# Fitting a nanobody to the strands of a sugar-binding protein

The surface this nanobody covers is a stretch of β-strands edged by loops, with a hydrophobic patch surrounded by polar and charged side chains. It belongs to the sugar ABC transporter substrate-binding protein from Gammaproteobacteria. All structures and binding effects here are model predictions, and experiments might show something different.

Target sequence: MQVKSLLAIGALVIAGPTFAKEYPVGGPVHVNGMEIASSYLLDIETDPMPMSMDMGKDVIHLETDVHATADNKWGFPADAWIPYLSVDYVVQKVGDSNFLEFGQMLPMSAADGSHYAHSVKMGGPGTYKVTLKYTAPDEKGYERHVDKATALPQWFKPFTETFTFKYPQ

Starting nanobody: QVQLQESGGGLVQPGGSLRLSCAASGFTLRFADLSWVRQAPGEGREWVSSILRLDDKPYYADSVKGRFTIARDNVKNTLYLLMDSLKSDDTAVYYCARLGSFSQGFVSWGQGTQVTVSS

Predicted complex (target, then binder):
């Protein structure tokens, strides 16, 4: 039996996955043993589907990437995604105080890793300011050891990061 | 069950004042993002004011800034909108609304209270 078709396998090369384009919003910043950055993406779909009533044109997927630094005090490996954060957001438009979008981000997974994000209906082209409030995992029930042998220090107190960005980019 | 009940609307002359109330049950206002929105006859809903859990800071639309004050009473579990210097353009049904704890957009709306500003 002769296997003649092996030489043609190169013609069936499937293009590798392409990652969705990320448009920078802010960061990276290093705070409380975490590296934090924010970006937005377009045309992202999630399951479960977001409950937003304003899906469609000018909707972004606003995200924050939060990874442990090597000096973190919480027992995470360096570069580990930080689970159980509460991330609240407020988006304002420069020069238009009638625009205000807000909510709490959801944890999710994508092909390039886990992050926190929410869909946001933008107010058209312009310069925007986002304020992100990060609250430690214990608010959502993430436990830490407190015995002498294995204890971790108290979690960080809630803090904010503010970034200015253009939409669209 | 989560409920929001607006009250305090009525007929008032231009330049007058009103206080709207939004009594909440089934959740604690302290931990929610809260908004007033209004809808004039034949128009879409217009955002008026919010008070947010993120910074506990009030936010106002340009059309009401300096005339309206949003306030939250965590003891009474009630949201207020204090309206001064009312104009005919403020005539609308006023609703309070909340975001849910899972950031799913506006989760609950009240039934609304009518504000009518006319001479």

Numbering runs sequentially along each chain and follows no antibody scheme. Every edit is in the binder, and each variant is built from and ranked against the incumbent, the best design so far.

## L54Y+S103Q

Problem: Binder L54, in CDR2, lies against target D88, Y89, V90, T131 and K133, with a backbone hydrogen bond to K133. Binder S103, in CDR3, has no steady partner. What do tyrosine and glutamine do here?

Solution: Predicted binding is far weaker, and the variant cannot be placed reliably on the target. Tyrosine may be too bulky for leucine's niche, though either edit could be responsible.

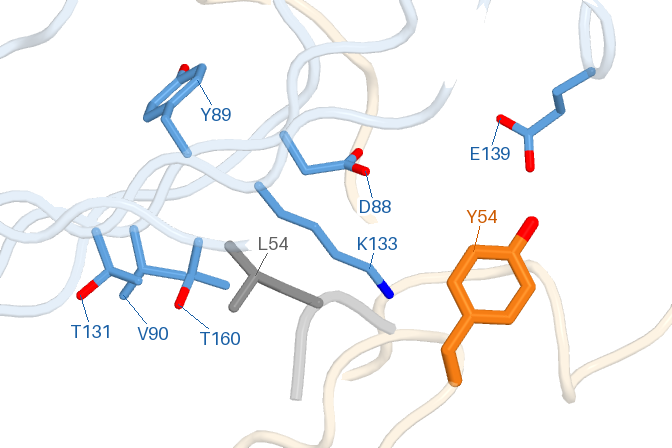
L54Y laid onto the earlier pose near target D88, V90 and K133, with the old side chain gray, the new one orange and target residues blue. Throughout, dashed lines are the polar contacts of just the one model drawn; only those that persist from model to model count as bonds in the text.

## Y59V

Problem: Binder Y59, in CDR2, rests on target L100. How does valine compare?

Solution: It comes out far behind in the prediction, with no dependable pose. Valine is hydrophobic too, but probably lacks the ring's reach and broad face.

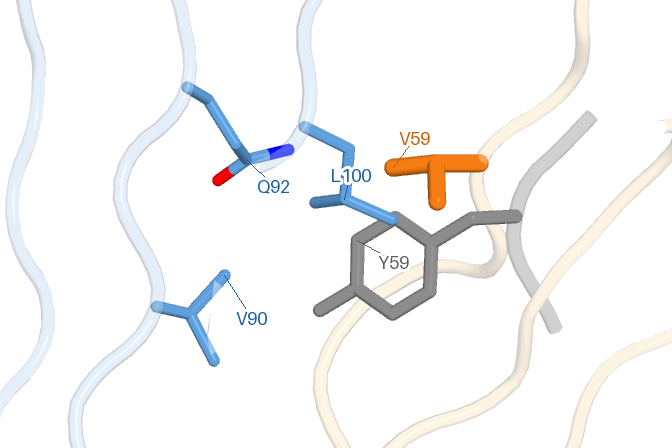
Y59V beside target V90, Q92 and L100.

## S50M+R53K

Problem: In CDR2, binder S50 grazes target L100 and F102, while binder R53 forms salt bridges with target D88 and E139. What follows from enlarging the serine and swapping one positive residue for another?

Solution: The modelled interaction gets much weaker, and the binder's position becomes uncertain. Methionine may crowd the interface, or lysine may span the two acids less well than arginine.

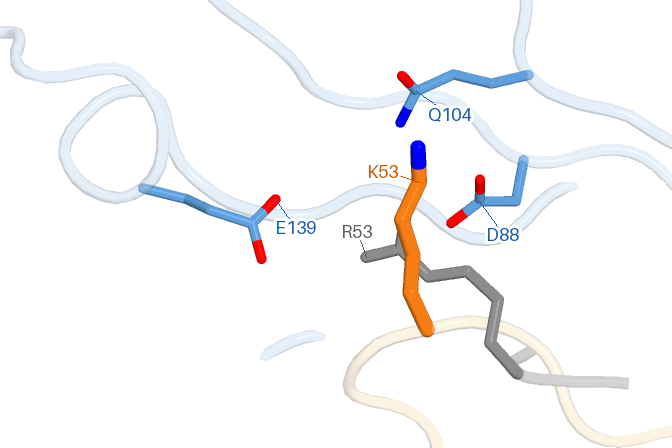
R53K with target D88, Q104 and E139.

## S35G+F106K

Problem: Binder S35, in CDR1, only brushes target F102, while binder F106, in CDR3, presses against it. How do glycine and lysine fare?

Solution: The pair is predicted to be severely damaging, and no reliable pose emerges. Putting a charge beside the target's aromatic ring is a plausible cause, although glycine might also loosen the binder's fold.

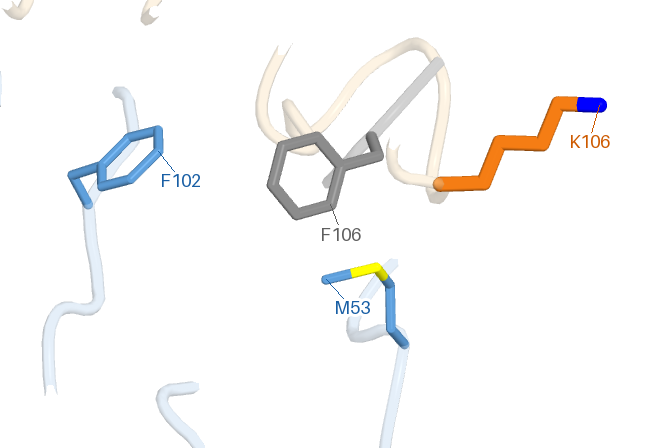
F106K near target M53 and F102.

## L54M+F102R

Problem: Binder L54 sits among target D88, Y89, V90, T131 and K133. The binder's own F102, in CDR3, hardly reaches target L106. What happens with methionine and arginine?

Solution: Predicted binding is stronger, and this variant becomes the incumbent. Binder M54 keeps leucine's partners and backbone hydrogen bond, R102 has no steady contact, and S50 now settles against target F102. Flexible methionine may fit the niche better, but the credit cannot be divided between the edits.

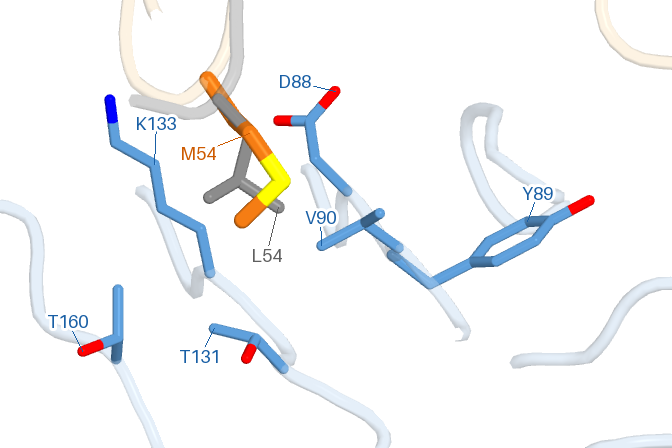
L54M among target D88, Y89, V90, T131 and K133.

## Y59T+S101W

Problem: Binder Y59 leans on target L100, and binder S101, in CDR3, makes no consistent contact. What comes of removing one aromatic side chain and adding another?

Solution: This variant is predicted to bind far more weakly and has no trustworthy pose. Losing the tyrosine could be enough, as Y59V suggests, so tryptophan's own effect is unknown.

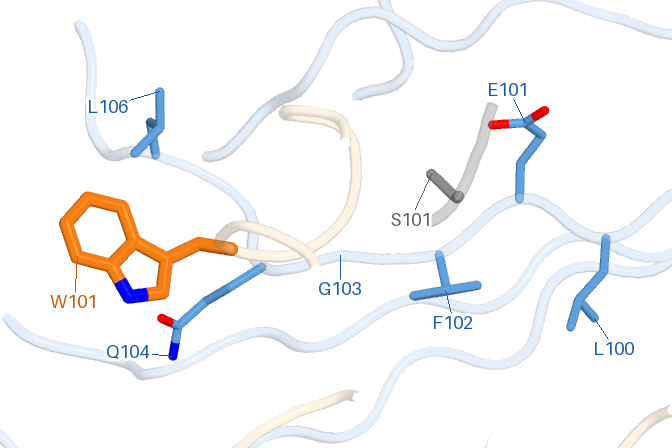
S101W laid onto the earlier pose near target E101, F102 and Q104.

## L99G

Problem: In the incumbent, binder L99 in CDR3 only skims target F102 and G103. What is the effect of removing its side chain?

Solution: The edit is predicted to be advantageous and is carried forward. Glycine itself scarcely meets target F102, but binder D33, in CDR1, gains a hydrogen bond to target Q104. Less bulk or a freer backbone may let the neighbouring loops sit better.

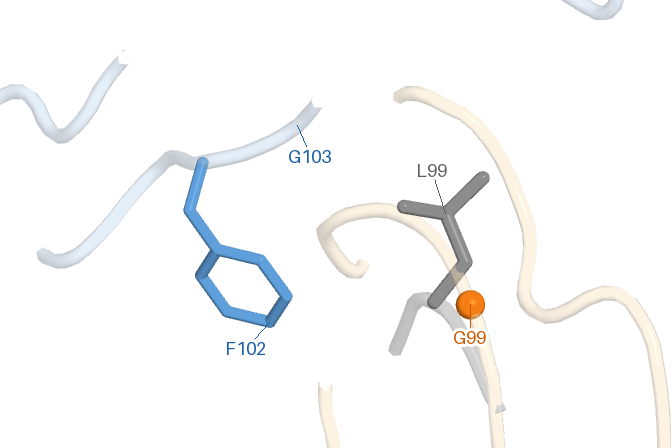
L99G beside target F102 and G103.

## R53T+G105F

Problem: Binder R53 now pairs with target D88 and lies against target Q104. Binder G105, in CDR3, lightly touches target M51 and M53. How do threonine and phenylalanine compare?

Solution: They come out far behind in the prediction. Threonine loses the salt bridge and merely grazes target K133, while phenylalanine hardly engages target M51. The variant seems to give up a charge pair for little new packing.

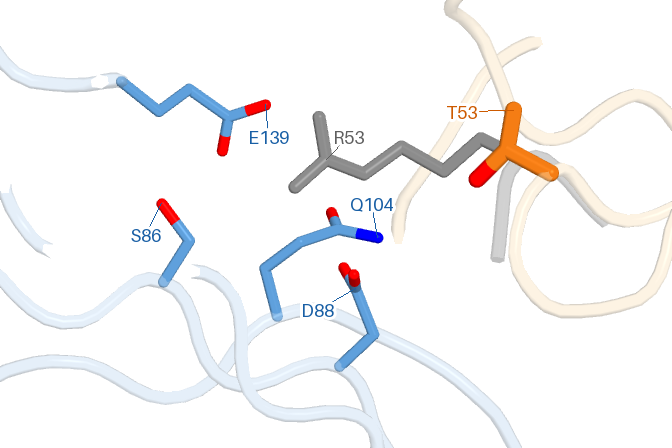
R53T with target S86, D88, Q104 and E139.

## M54F

Problem: Binder M54 occupies the niche formed by target D88, Y89, V90, T131 and K133. How does an aromatic ring fare there?

Solution: Predicted binding is much weaker. Phenylalanine loses target Y89 but keeps the other partners and the backbone hydrogen bond, so contacts alone hardly explain so large a drop. Together with the L54Y variant, this suggests that the niche suits aliphatic chains better than rigid rings.

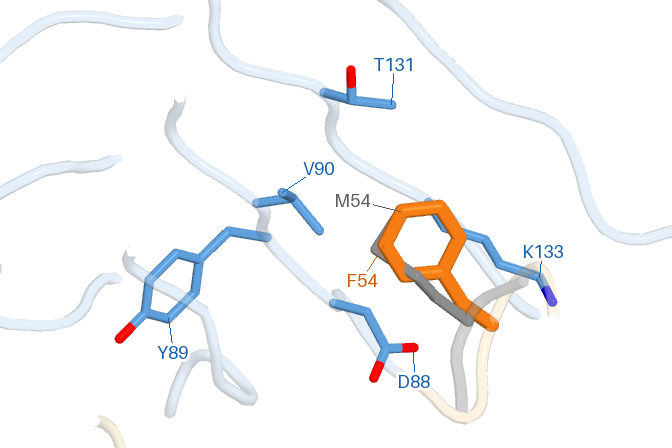
M54F among target D88, Y89, V90, T131 and K133.

## R53N

Problem: Binder R53 offers its charge to target D88 and also contacts target Q104. What if it becomes a neutral asparagine, with nothing else changed?

Solution: The modelled interaction gets weaker. Asparagine only brushes target K133, and binder S50 loses its packing against target F102. This lone edit supports the idea that arginine's length and charge matter at this acidic edge.

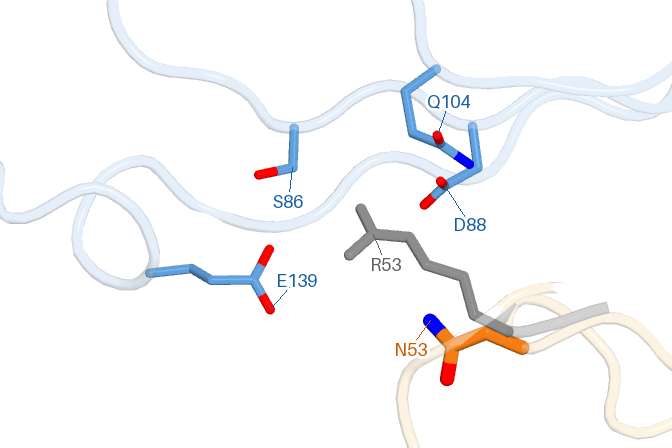
R53N near target D88, Q104 and E139.

## S50I+S103L

Problem: Binder S50 sits against target F102, and binder S103 now hydrogen-bonds to target E101. What happens when both turn hydrophobic?

Solution: The change is predicted to be very damaging, despite new contacts. Isoleucine meets target L100 and F102, leucine reaches target H118, and binder framework residue W47 hydrogen-bonds to the backbone of target N98. However, the S103 hydrogen bond disappears, as does the packing of binder S101 against target F102. The added bulk may unseat CDR3.

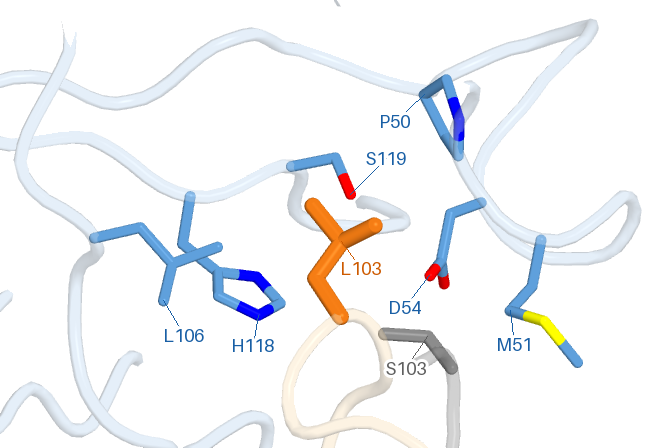
S103L near target M51, H118 and S119, with the old binder laid onto the new pose.

## Q104S

Problem: Binder Q104, in CDR3, rests against target H118. What does a shorter polar residue do?

Solution: It is predicted to be tolerated, ranking about level, and the incumbent stays. Serine makes only glancing contact with target M51, S52, Y89, H118 and S119, while binder D33 comes near the like-charged target D88. Glutamine's packing apparently contributes little in this design.

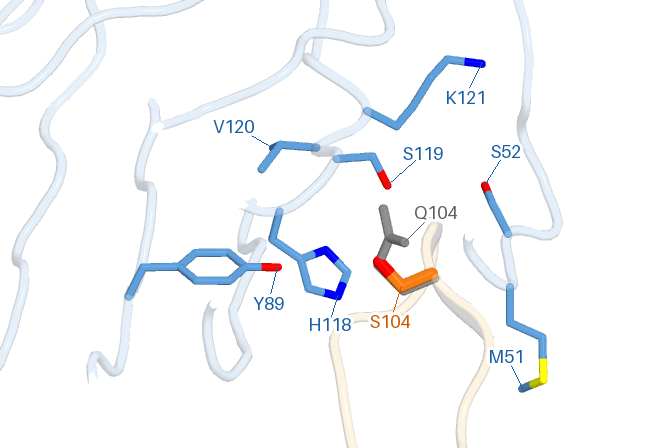
Q104S with target M51, S52, Y89, H118 and S119.

## Y59M+R102N

Problem: In the incumbent, binder Y59 covers target V90, Q92 and L100, and binder R102 forms a salt bridge with target E101. Where do methionine and asparagine leave the design?

Solution: It is predicted to bind far more weakly, and its placement is unresolved. Either loss could matter, but the other Y59 replacements point to the missing ring.

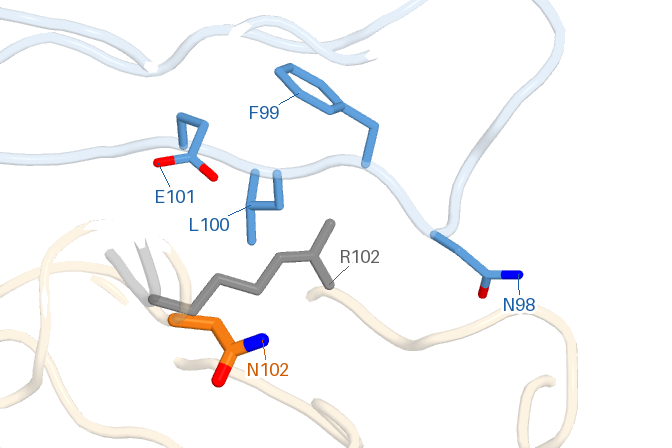
R102N near target N98, F99, L100 and E101.

## S101T+R102M

Problem: Binder S101 hydrogen-bonds to target E101 and lies against both it and target F102. Binder R102 pairs with the same glutamate. What results from adding a methyl group to the first and removing the second's charge?

Solution: The variant comes out ahead in the prediction and becomes the incumbent. Threonine keeps serine's contacts, methionine has no steady partner, and binder Q104 gains a hydrogen bond to target Y89. The salt bridge thus appears dispensable. Branched threonine may steady the loop, though neither edit is tested alone.

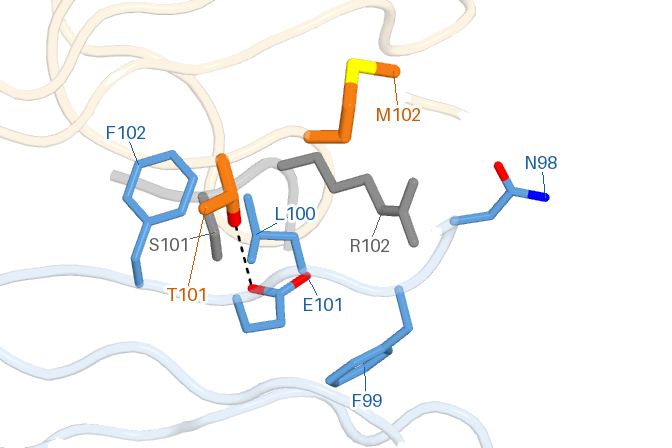
S101T+R102M beside target L100, E101 and F102.

## S50L+Q104N

Problem: Binder S50 contacts target F102, while binder Q104 hydrogen-bonds to target Y89 and the backbone of target F102. What do a larger residue at 50 and a shorter amide at 104 bring?

Solution: Predicted binding is far weaker, and the pose shifts. Leucine touches target V90, L100 and F102, and asparagine trades glutamine's bonds for one to target D54. Binder D55 gains a salt bridge to target K133, and binder W47 a hydrogen bond to the backbone of target S97. Meanwhile, binder D33, L52 and M54 lose their respective contacts with target Q104, F102 and D88. Bulk at 50 may push the binder out of register, although every enlargement there comes with a second edit.

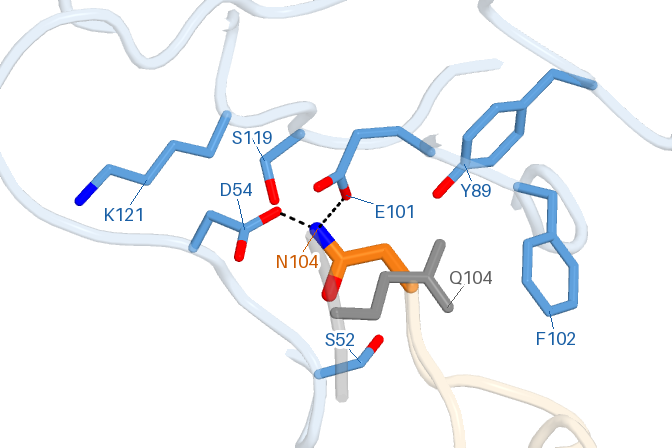
Q104N near target D54, Y89 and F102, with the old binder laid onto the new pose.

## L54M+L99G+S101T+F102M

The best design of the series carries these edits relative to the start. It is predicted to bind far more tightly than the starting nanobody, and its interface is modelled with confidence.

Final sequence: QVQLQESGGGLVQPGGSLRLSCAASGFTLRFADLSWVRQAPGEGREWVSSILRMDDKPYYADSVKGRFTIARDNVKNTLYLLMDSLKSDDTAVYYCARGGTMSQGFVSWGQGTQVTVSS

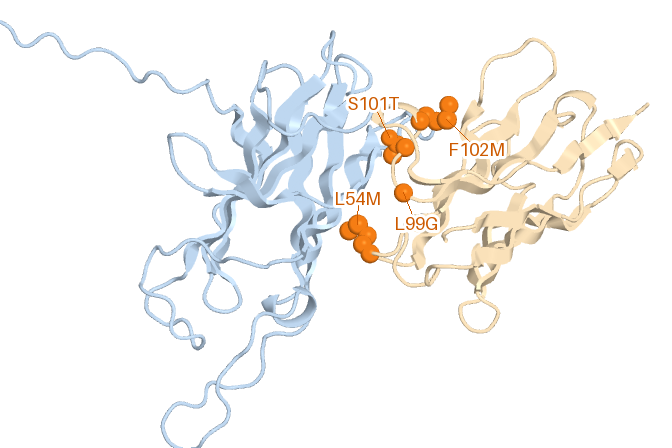
The whole final complex, with the target pale blue, the binder pale orange and side chains that differ from the start as orange spheres.

## What this target wants from a binder

The predictions favor covering target V90, L100 and F102 with binder W47, L52 and an aromatic Y59. Beside them, they favor an aliphatic chain such as methionine at binder position 54, and arginine at 53 facing target D88 and E139. Small residues suit binder positions 50 and 99.

Polar contacts complete the modelled interface. Binder T101 and S103 hydrogen-bond to target E101, binder D33 to target Q104, and binder D62 and K65 to the target loop around S97. Binder Q104 bonds to target Y89, though serine is tolerated there in an earlier design, and binder position 102 needs no charge.

The predictions argue against a ring at binder position 54 and against replacing Y59 or R53. Less certainly, because the evidence comes from paired edits, they disfavor bulk at 50, larger residues at 103 and lysine at 106. Extra contacts bring no predicted benefit in the variants where they displace existing ones.